Interviewer: What surface does this minibinder cover on its target, a nucleotidyltransferase domain-containing protein from Microbacteriaceae?

Designer: A binder strand pairs with the edge of a target sheet, while an acidic loop and helix lie beside helices bearing lysine and arginine. Every structure and binding outcome here is computed, not measured.

Interviewer: The target is: MSEVVFSTVHGSRLYGFAHEGSDHDVFVVTDSHSRRVKHTITPDGIDTTEIGIWRFLQLALSGSHQSVEAVFSPVKVWGPAGDRYRSLIAGIQVGGPEVFDKYERTIRKFCYGDYKKRRHAARLYVNLIQLRRRSSITPALDPELISFCDIVASTLSGDDLARELDVYKPKEASA

The starting binder, our first reference, is: EAPTLEIEYVLDDDDDDDDDFDWFEIQEVKEEYLRLVKGGGGSSADVAIRTLSLYRRFRRRRRRR

Predicted structure:
């Protein structure tokens, strides 16, 4: 049996979109070399995702937004294997062209979904700006940024948001 | 009482390595499960059968070569 490295809430409860009826999502990282992912959801709506530490690290460093959000979660609960990995995880920086491209692909997919998906696209856009500037994210949004995500989801088309991605590229082409 | 949904699979780096694709499909399965449970229209056996059908389709996609 693999020991827990850490767990964290994730999803709307991490980002700040939660309300009383929101799903309760938990992300669990275990001390395992397995590449298997386990999803468990109970009838009362508790959603748990389990993944081994090494696959988790690969995903985070590759720009998998759920793994990146867990790396930078301010509300990690460290488990029995936590001491083995705490310093490694605390020191992670995430960035580079492949990460940025991965985030952009994910945002573009969310742009063309329903309201909830477009709100996530806006949130990921904020996180992408953070990654470009400081190689980390703050997954929990302050109220101004929550309002921004709601406004974008309510008013911008998928094409409009995708165009914003091009506008915020580094100014390599501009003199 | 409705059963717990459990899904296990290998998350690879190949043409399925984009985790947003796999996570979206998992989220769709989870959302359907919750709708069936919260809807209260079927027995827990009905929920389990429908959930297994969704899981089997997801697993078939995960076994590509």
């Amino acid at each position: 049996m693999s020991e827990v490295v850490f767990s964290t809430v994730h999803g709307s409860r991490l980002y700040g979109f939660a309300h009383e009826g929101s799903d309760h999502d938990v992300f669990v990282v275990t001390d395992s070399h397995s590449r298997r992912v386990k999803h468990t959801i109970t009838p009362d709506g508790i959603d748990t995702t389990e993944i081994g530490i090494w696959r988790f690290l690969q995903l985070a460093l590759s720009g998998s937004h759920q793994s990146v959000e867990a790396v930078f979660s301010p509300v990690k609960v460290w488990g029995p294997a936590g001491d083995r990995y705490r310093s490694l995880i605390a020191g992670i920086q995430v960035g580079g062209p492949e990460v940025f491209d991965k985030y952009e692909r994910t945002i573009r997919k969310f742009c063309y979904g329903d309201y909830k998906k477009r709100r996530h696209a806006a949130r990921l856009y904020v996180n992408l700006i953070q990654l470009r500037r400081r190689s980390s994210i703050t997954p929990a949004l302050d109220p101004e940024l929550i309002s921004f995500c709601d406004i974008v989801a309510s008013t911008l088309s998928g094409d409009d948001l995708a165009r914003e991605l091009d506008v915020y590229k580094p100014k390599e082409a501009s003199a | 009482e409705a059963p717990t949904l459990e899904i296990e699979y290998v998350l690879d780096d190949d043409d399925d390595d984009d985790d947003d694709f796999d996570w979206f499909e998992i989220q769709e399965v989870k959302e359907e499960y919750l709708r069936l449970v919260k809807g209260g229209g079927g027995s827990s056996a009905d929920v389990a059968i429908r959930t297994l059908s969704l899981y089997r389709r997801f697993r078939r996609r995960r076994r590509r070569r």

Swapped residues are the binder's, and the partners they touch are the target's. In Val10Ala/Leu11Arg, valine rests on Arg36 and leucine on Val37 and Leu59. Is the mutant predicted to bind more strongly or more weakly?

Designer: Neither; it's about equivalent. Ala10 makes little contact, while Arg11 leans on Arg55 and hydrogen-bonds to it and Arg35 through backbone, perhaps compensating.

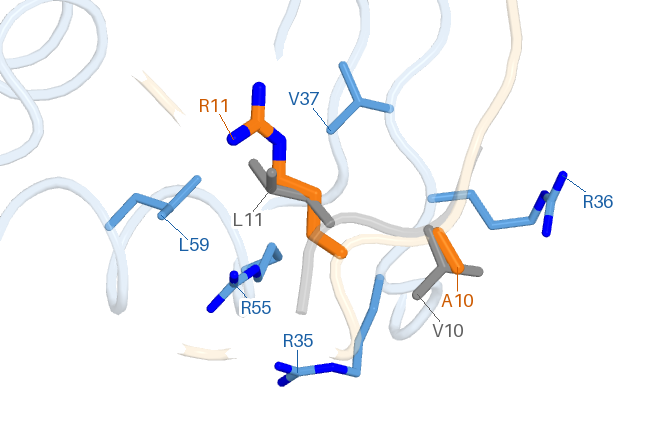
Val10Ala/Leu11Arg near target Arg36, Val37 and Arg55, with old side chains gray, new ones orange and target residues blue. Only one of the repeated predictions is pictured each time, with dashes for its possible hydrogen bonds; the text follows the consensus of the predictions, so the two can differ.

Interviewer: Thr4 touches Thr42, Glu8 pairs with Arg36, and Asp12 with Arg35. Does Thr4Ser/Glu8Lys/Asp12Thr improve predicted binding, or is it a liability?

Designer: It's neutral. Both salt bridges go, and Lys8 sits near the like-charged Arg36, so these pairs seem dispensable.

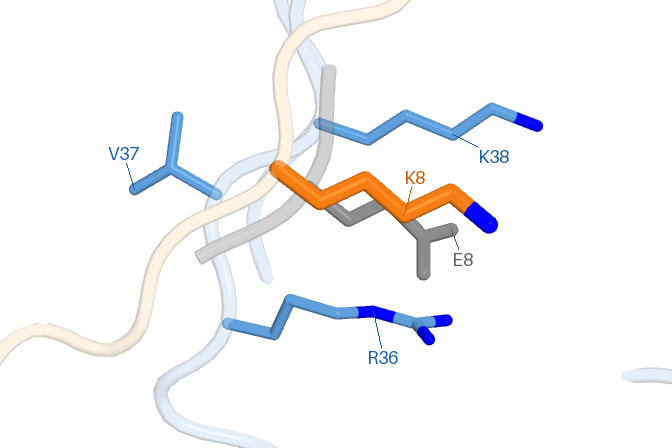
Glu8Lys beside target Arg36 and Lys38.

Interviewer: Helix residue Glu28 grazes Lys117; Lys30 touches Ile41 and pairs with Asp47. Does Glu28Met/Lys30Gln weaken or strengthen modelled binding?

Designer: It holds steady. Met28 stays peripheral, and Gln30 keeps the Ile41 contact without the salt bridge, suggesting that charge is optional.

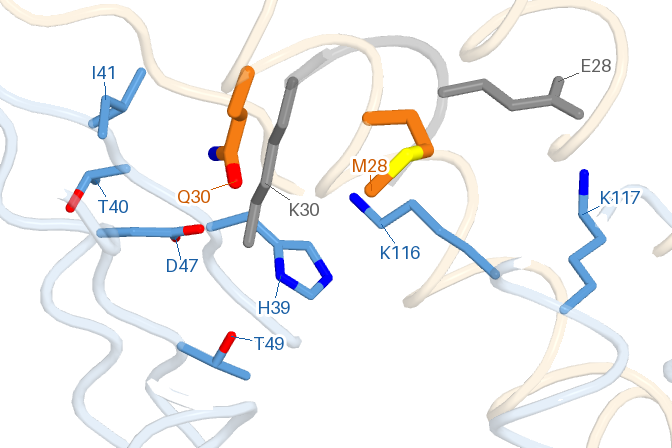
Glu28Met/Lys30Gln with target Ile41, Asp47, Lys116 and Lys117.

Interviewer: Consider Leu5Arg/Glu28His/Lys30Arg, changing those same helix positions and a strand leucine lying against Ile41. Does it raise, lower or preserve predicted binding?

Designer: Lowers it, and no reliable placement emerges. Charge beside the hydrophobic Ile41 is a plausible cause, but Leu5Arg isn't isolated.

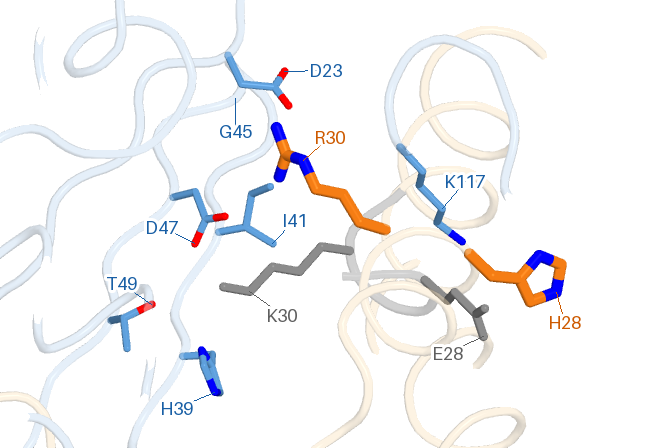
Glu28His/Lys30Arg overlaid on the reference pose, near target Ile41, Asp47 and Lys117.

Interviewer: Asp20, in the helix, pairs with Lys102 and Lys109 and hydrogen-bonds to Thr106. Does Asp20Glu lose or gain predicted affinity?

Designer: Neither. The longer acid still pairs with Lys102 and touches Thr106, which apparently suffices.

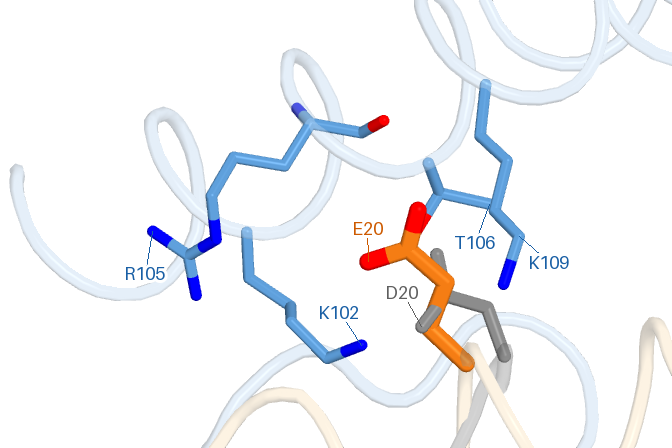
Asp20Glu among target Lys102, Thr106 and Lys109.

Interviewer: Ile7 pairs its backbone with His39, and Glu31 brushes Lys116. Is Ile7Leu/Glu31Gln a stronger or weaker binder in the model?

Designer: About the same. Leucine preserves the strand pairing and hydrophobic bulk, while Gln31 hydrogen-bonds to target Asp23 without evident benefit.

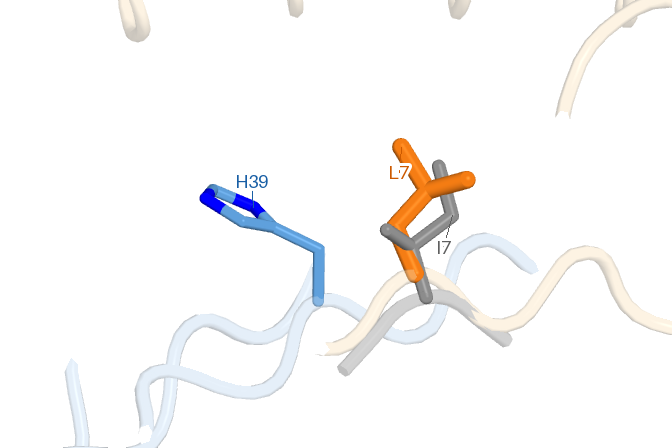
Ile7Leu beside target His39.

Interviewer: Loop residue Asp13 forms salt bridges with Arg35 and Arg55. Is Asp13Lys a predicted improvement or a liability?

Designer: Neither. Lys13 hardly reaches Arg55. Exposed salt bridges compete with water, which may explain why losing these costs so little.

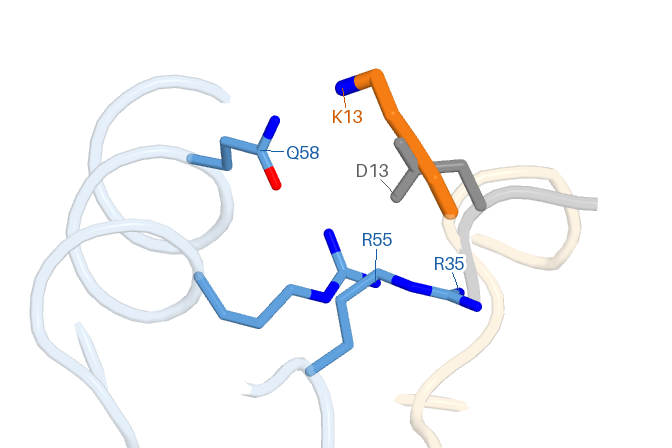
Asp13Lys near target Arg35 and Arg55.

Interviewer: In the helix, Asp16 has no steady partner and Ile26 touches His39. Does Asp16Pro/Ile26Val weaken or strengthen predicted binding?

Designer: Strengthens it, making this the reference. Val26 keeps the His39 contact, Pro16 skims Lys102 and Arg105, and binder Asp17 now pairs with Lys102. Proline may steady the helix's start, though either swap could be responsible.

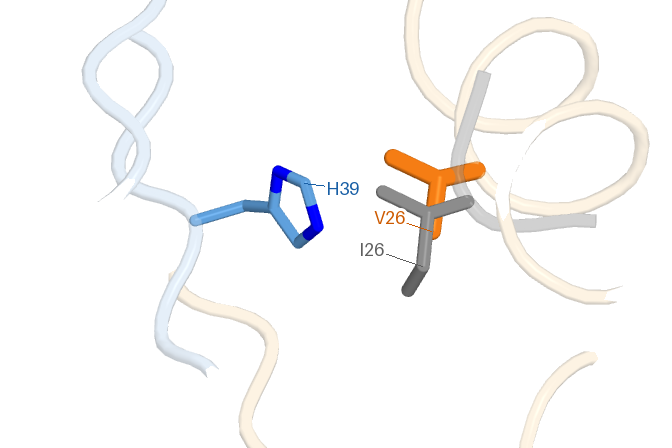
Ile26Val against target His39.

Interviewer: Consider Asp20Glu/Glu32Phe. Asp20 still engages Lys102, Thr106 and Lys109, while Glu32 has no regular partner. Does expected binding rise, fall or hold?

Designer: It falls. Glu20 keeps Lys109 but shifts toward His65 and Phe110, and binder Trp23 loses Gln66 and Phe110. Phe32 finds no partner. Asp20Glu alone is neutral in the starting design, so I suspect the phenylalanine or the combination.

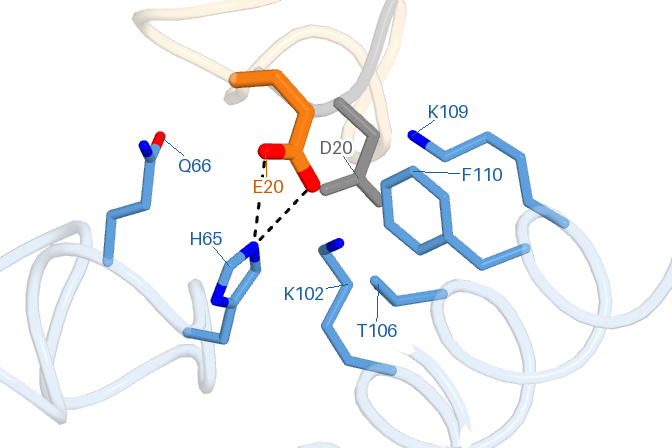
Asp20Glu with target His65, Lys102, Lys109 and Phe110.

Interviewer: Glu1 and Phe21 lack steady contacts; Asp19 bonds with Ser64 and Lys102. Does Glu1Asn/Asp19Ala/Phe21Asp lose or gain predicted affinity?

Designer: It gains, and becomes the reference. Asn1 stays free, Ala19 nestles against Leu59, and Asp21 pairs with Lys109. A small nonpolar group beside leucine and an acid beside lysine both make sense, but the credit can't be divided.

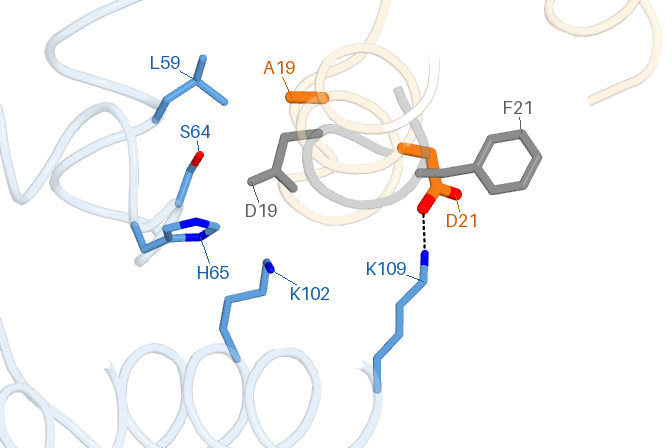
Asp19Ala/Phe21Asp near target Leu59, Ser64, Lys102 and Lys109.

Interviewer: Binder Leu5, Tyr33 and Val37 together cover the target stretch from Ile41 to Pro43. Is Leu5His/Tyr33Gly/Val37Ile predicted to be stronger or weaker?

Designer: Far weaker, with no trustworthy arrangement of the complex. Glycine removes an aromatic ring and destabilizes helices, while histidine makes position 5 more polar. Either could undo this hydrophobic patch.

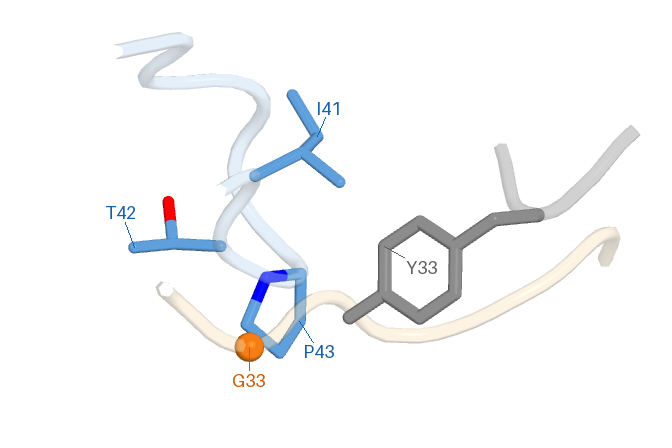
Tyr33Gly overlaid on the reference pose, beside target Ile41, Thr42 and Pro43.

Interviewer: Ile7 makes its backbone pairing with His39. Does Ile7Thr help or hurt predicted binding?

Designer: It hurts badly. Thr7 keeps the pairing and touches His39, but binder Leu5 loses Ile41 and binder Trp23 loses His39. Since leucine is tolerated, I infer that hydrophobic bulk here supports the surrounding packing.

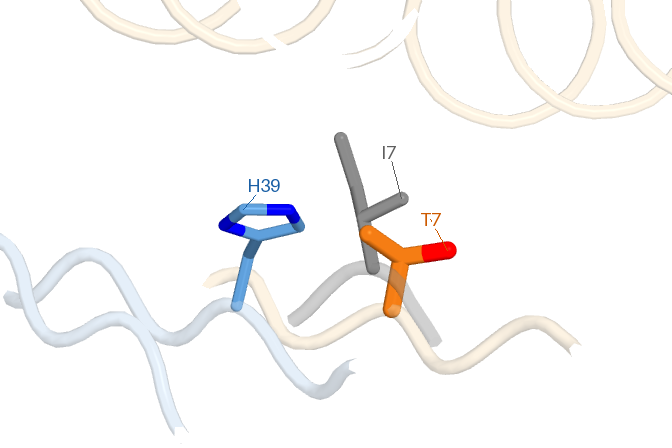
Ile7Thr beside target His39.

Interviewer: Glu8 lies on Lys38, Ala19 on Leu59 and Val26 on His39. Does Glu8Trp/Ala19Met/Val26His weaken or strengthen binding in the prediction?

Designer: Weakens it greatly. Yet Trp8 adds Arg36, Met19 adds target Val37, and His26 reaches Ile41 and hydrogen-bonds to Asp47. Those contacts don't explain the loss; the larger side chains may disturb how the helix sits.

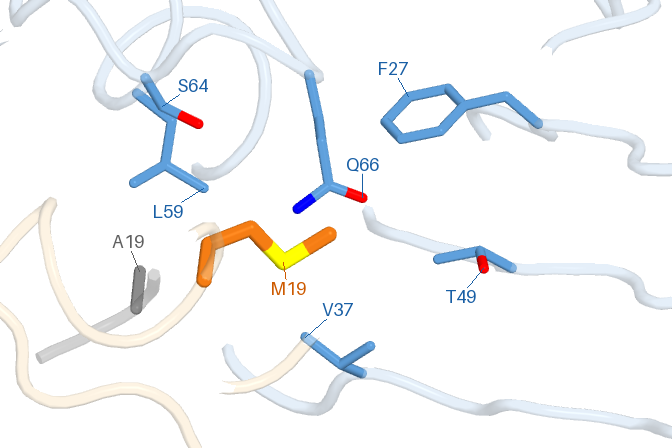
Ala19Met near target Phe27, Val37 and Leu59.

Interviewer: Consider Pro3Gly, at a loop residue that just grazes Pro43. Is modelled binding raised, lowered or preserved?

Designer: Preserved. Glycine is equally peripheral, and although neighboring contacts loosen, rigidity here seems unimportant.

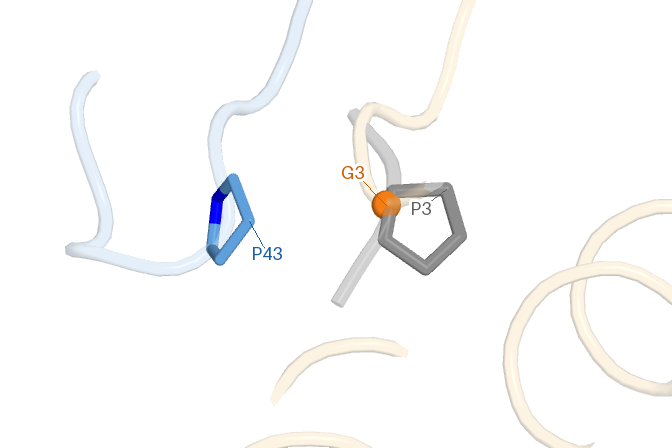
Pro3Gly near target Pro43.

Interviewer: In the current reference, Asp20 bonds with Ser64 and Lys102. Does Asp20Glu lose or gain expected affinity here?

Designer: Neither. Glu20 trades Ser64 for Thr106 and Lys109 while keeping Lys102. Either acid seems to suit this basic patch.

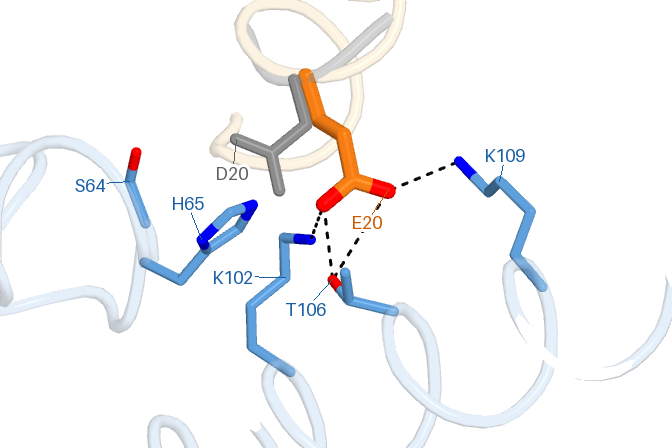
Asp20Glu among target Ser64, Lys102, Thr106 and Lys109.

Interviewer: Leu11 rests on target Val37 and Arg55, and Ala19 on Leu59. Which describes Leu11Gln/Ala19Pro in the model, stronger or weaker?

Designer: Weaker. Gln11 keeps the strand pairing and hydrogen-bonds to Arg55, and Pro19 still meets Leu59. With arginine tolerated at 11 earlier, I suspect proline distorts the helix, though this mutant can't settle that.

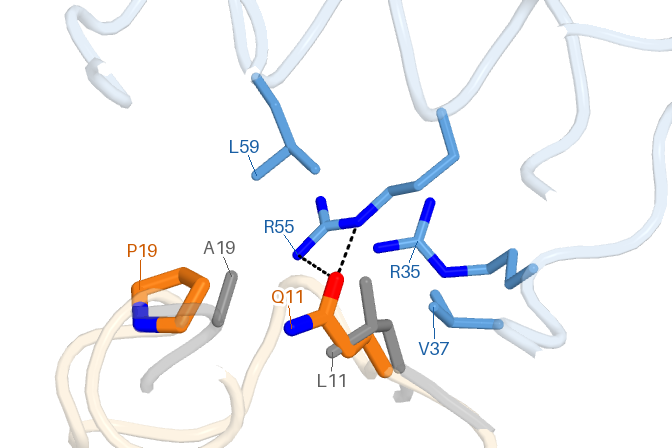
Leu11Gln/Ala19Pro with target Arg35, Val37, Arg55 and Leu59.

Interviewer: Loop residue Asp14 pairs with Arg55 and touches Gln58, while Val26 meets His39. Is Asp14Tyr/Val26Glu a predicted improvement or a liability?

Designer: A large liability. Tyr14 touches the same partners without the salt bridge, Glu26 brings negative charge near Asp47, and binder Trp23 loses His39. Either the lost attraction or the added repulsion could account for it.

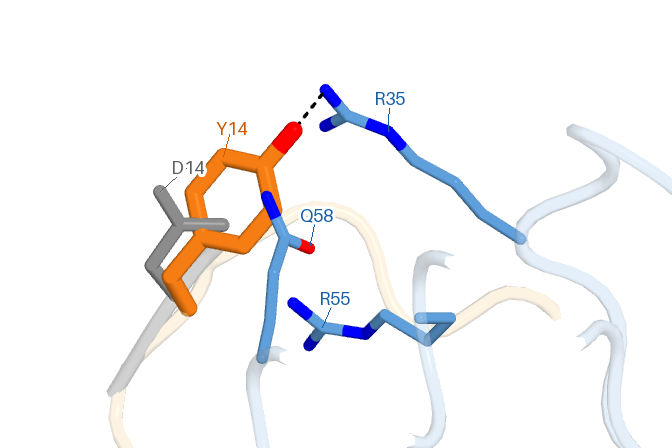
Asp14Tyr beside target Arg35, Arg55 and Gln58.

Interviewer: Strand residue Glu6 touches Thr40. Does Glu6Ile weaken or strengthen predicted binding?

Designer: Strengthens it, so this swap is kept. Ile6 lies against Lys38, and binder Lys30 gains salt bridges with target Asp23 and Asp25. Isoleucine favors strands and can cover lysine's hydrocarbon stem, both plausible reasons.

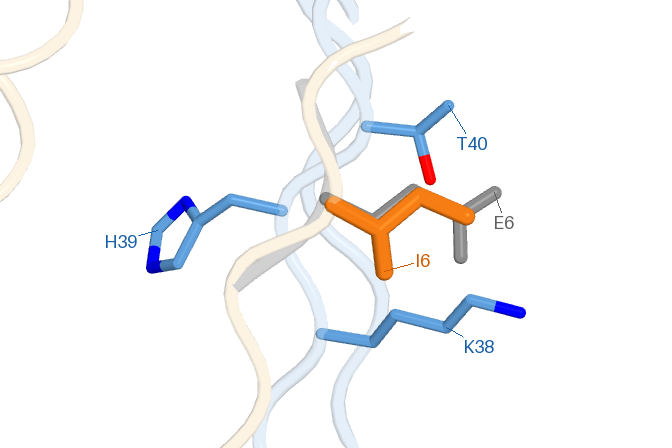
Glu6Ile beside target Lys38, His39 and Thr40.

Interviewer: Which design comes out best overall?

Designer: That one, carrying Glu1Asn/Glu6Ile/Asp16Pro/Asp19Ala/Phe21Asp/Ile26Val. It is predicted to bind far better than the start, with a confidently modelled interface.

Its sequence is: NAPTLIIEYVLDDDDPDDADDDWFEVQEVKEEYLRLVKGGGGSSADVAIRTLSLYRRFRRRRRRR

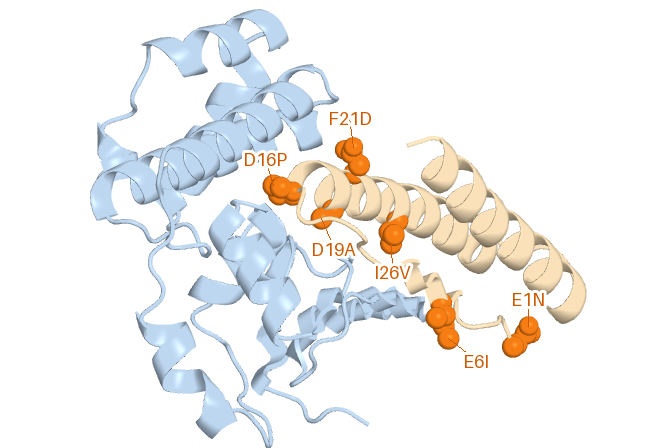
The final complex, with the target pale blue, the binder pale orange and side chains that differ from the start as orange spheres.

Interviewer: What does this target want from a binder?

Designer: The predictions favor a strand paired along target Arg35 to Ile41, with hydrophobic side chains at binder positions 5, 6 and 7. Binder Tyr33 and Val37 cover the Ile41 to Pro43 patch. Binder Trp23 lies against target Phe27, His39 and Gln66, and binder Phe24 against Phe110, though neither is ever swapped.

They also favor alanine at binder position 19 and a modest aliphatic residue at 26. Proline fits at 16, and acids at 14, 17, 20 and 21 face the target's Arg55, Lys102, Arg105 and Lys109, while those at 8, 12 and 13 look replaceable.

The clearest thing to avoid is a small polar residue at 7. Less certainly, because these swaps come in groups, the predictions disfavor polar residues at 5 or 26, methionine or proline at 19, and losing Asp14 or Tyr33 from the binder.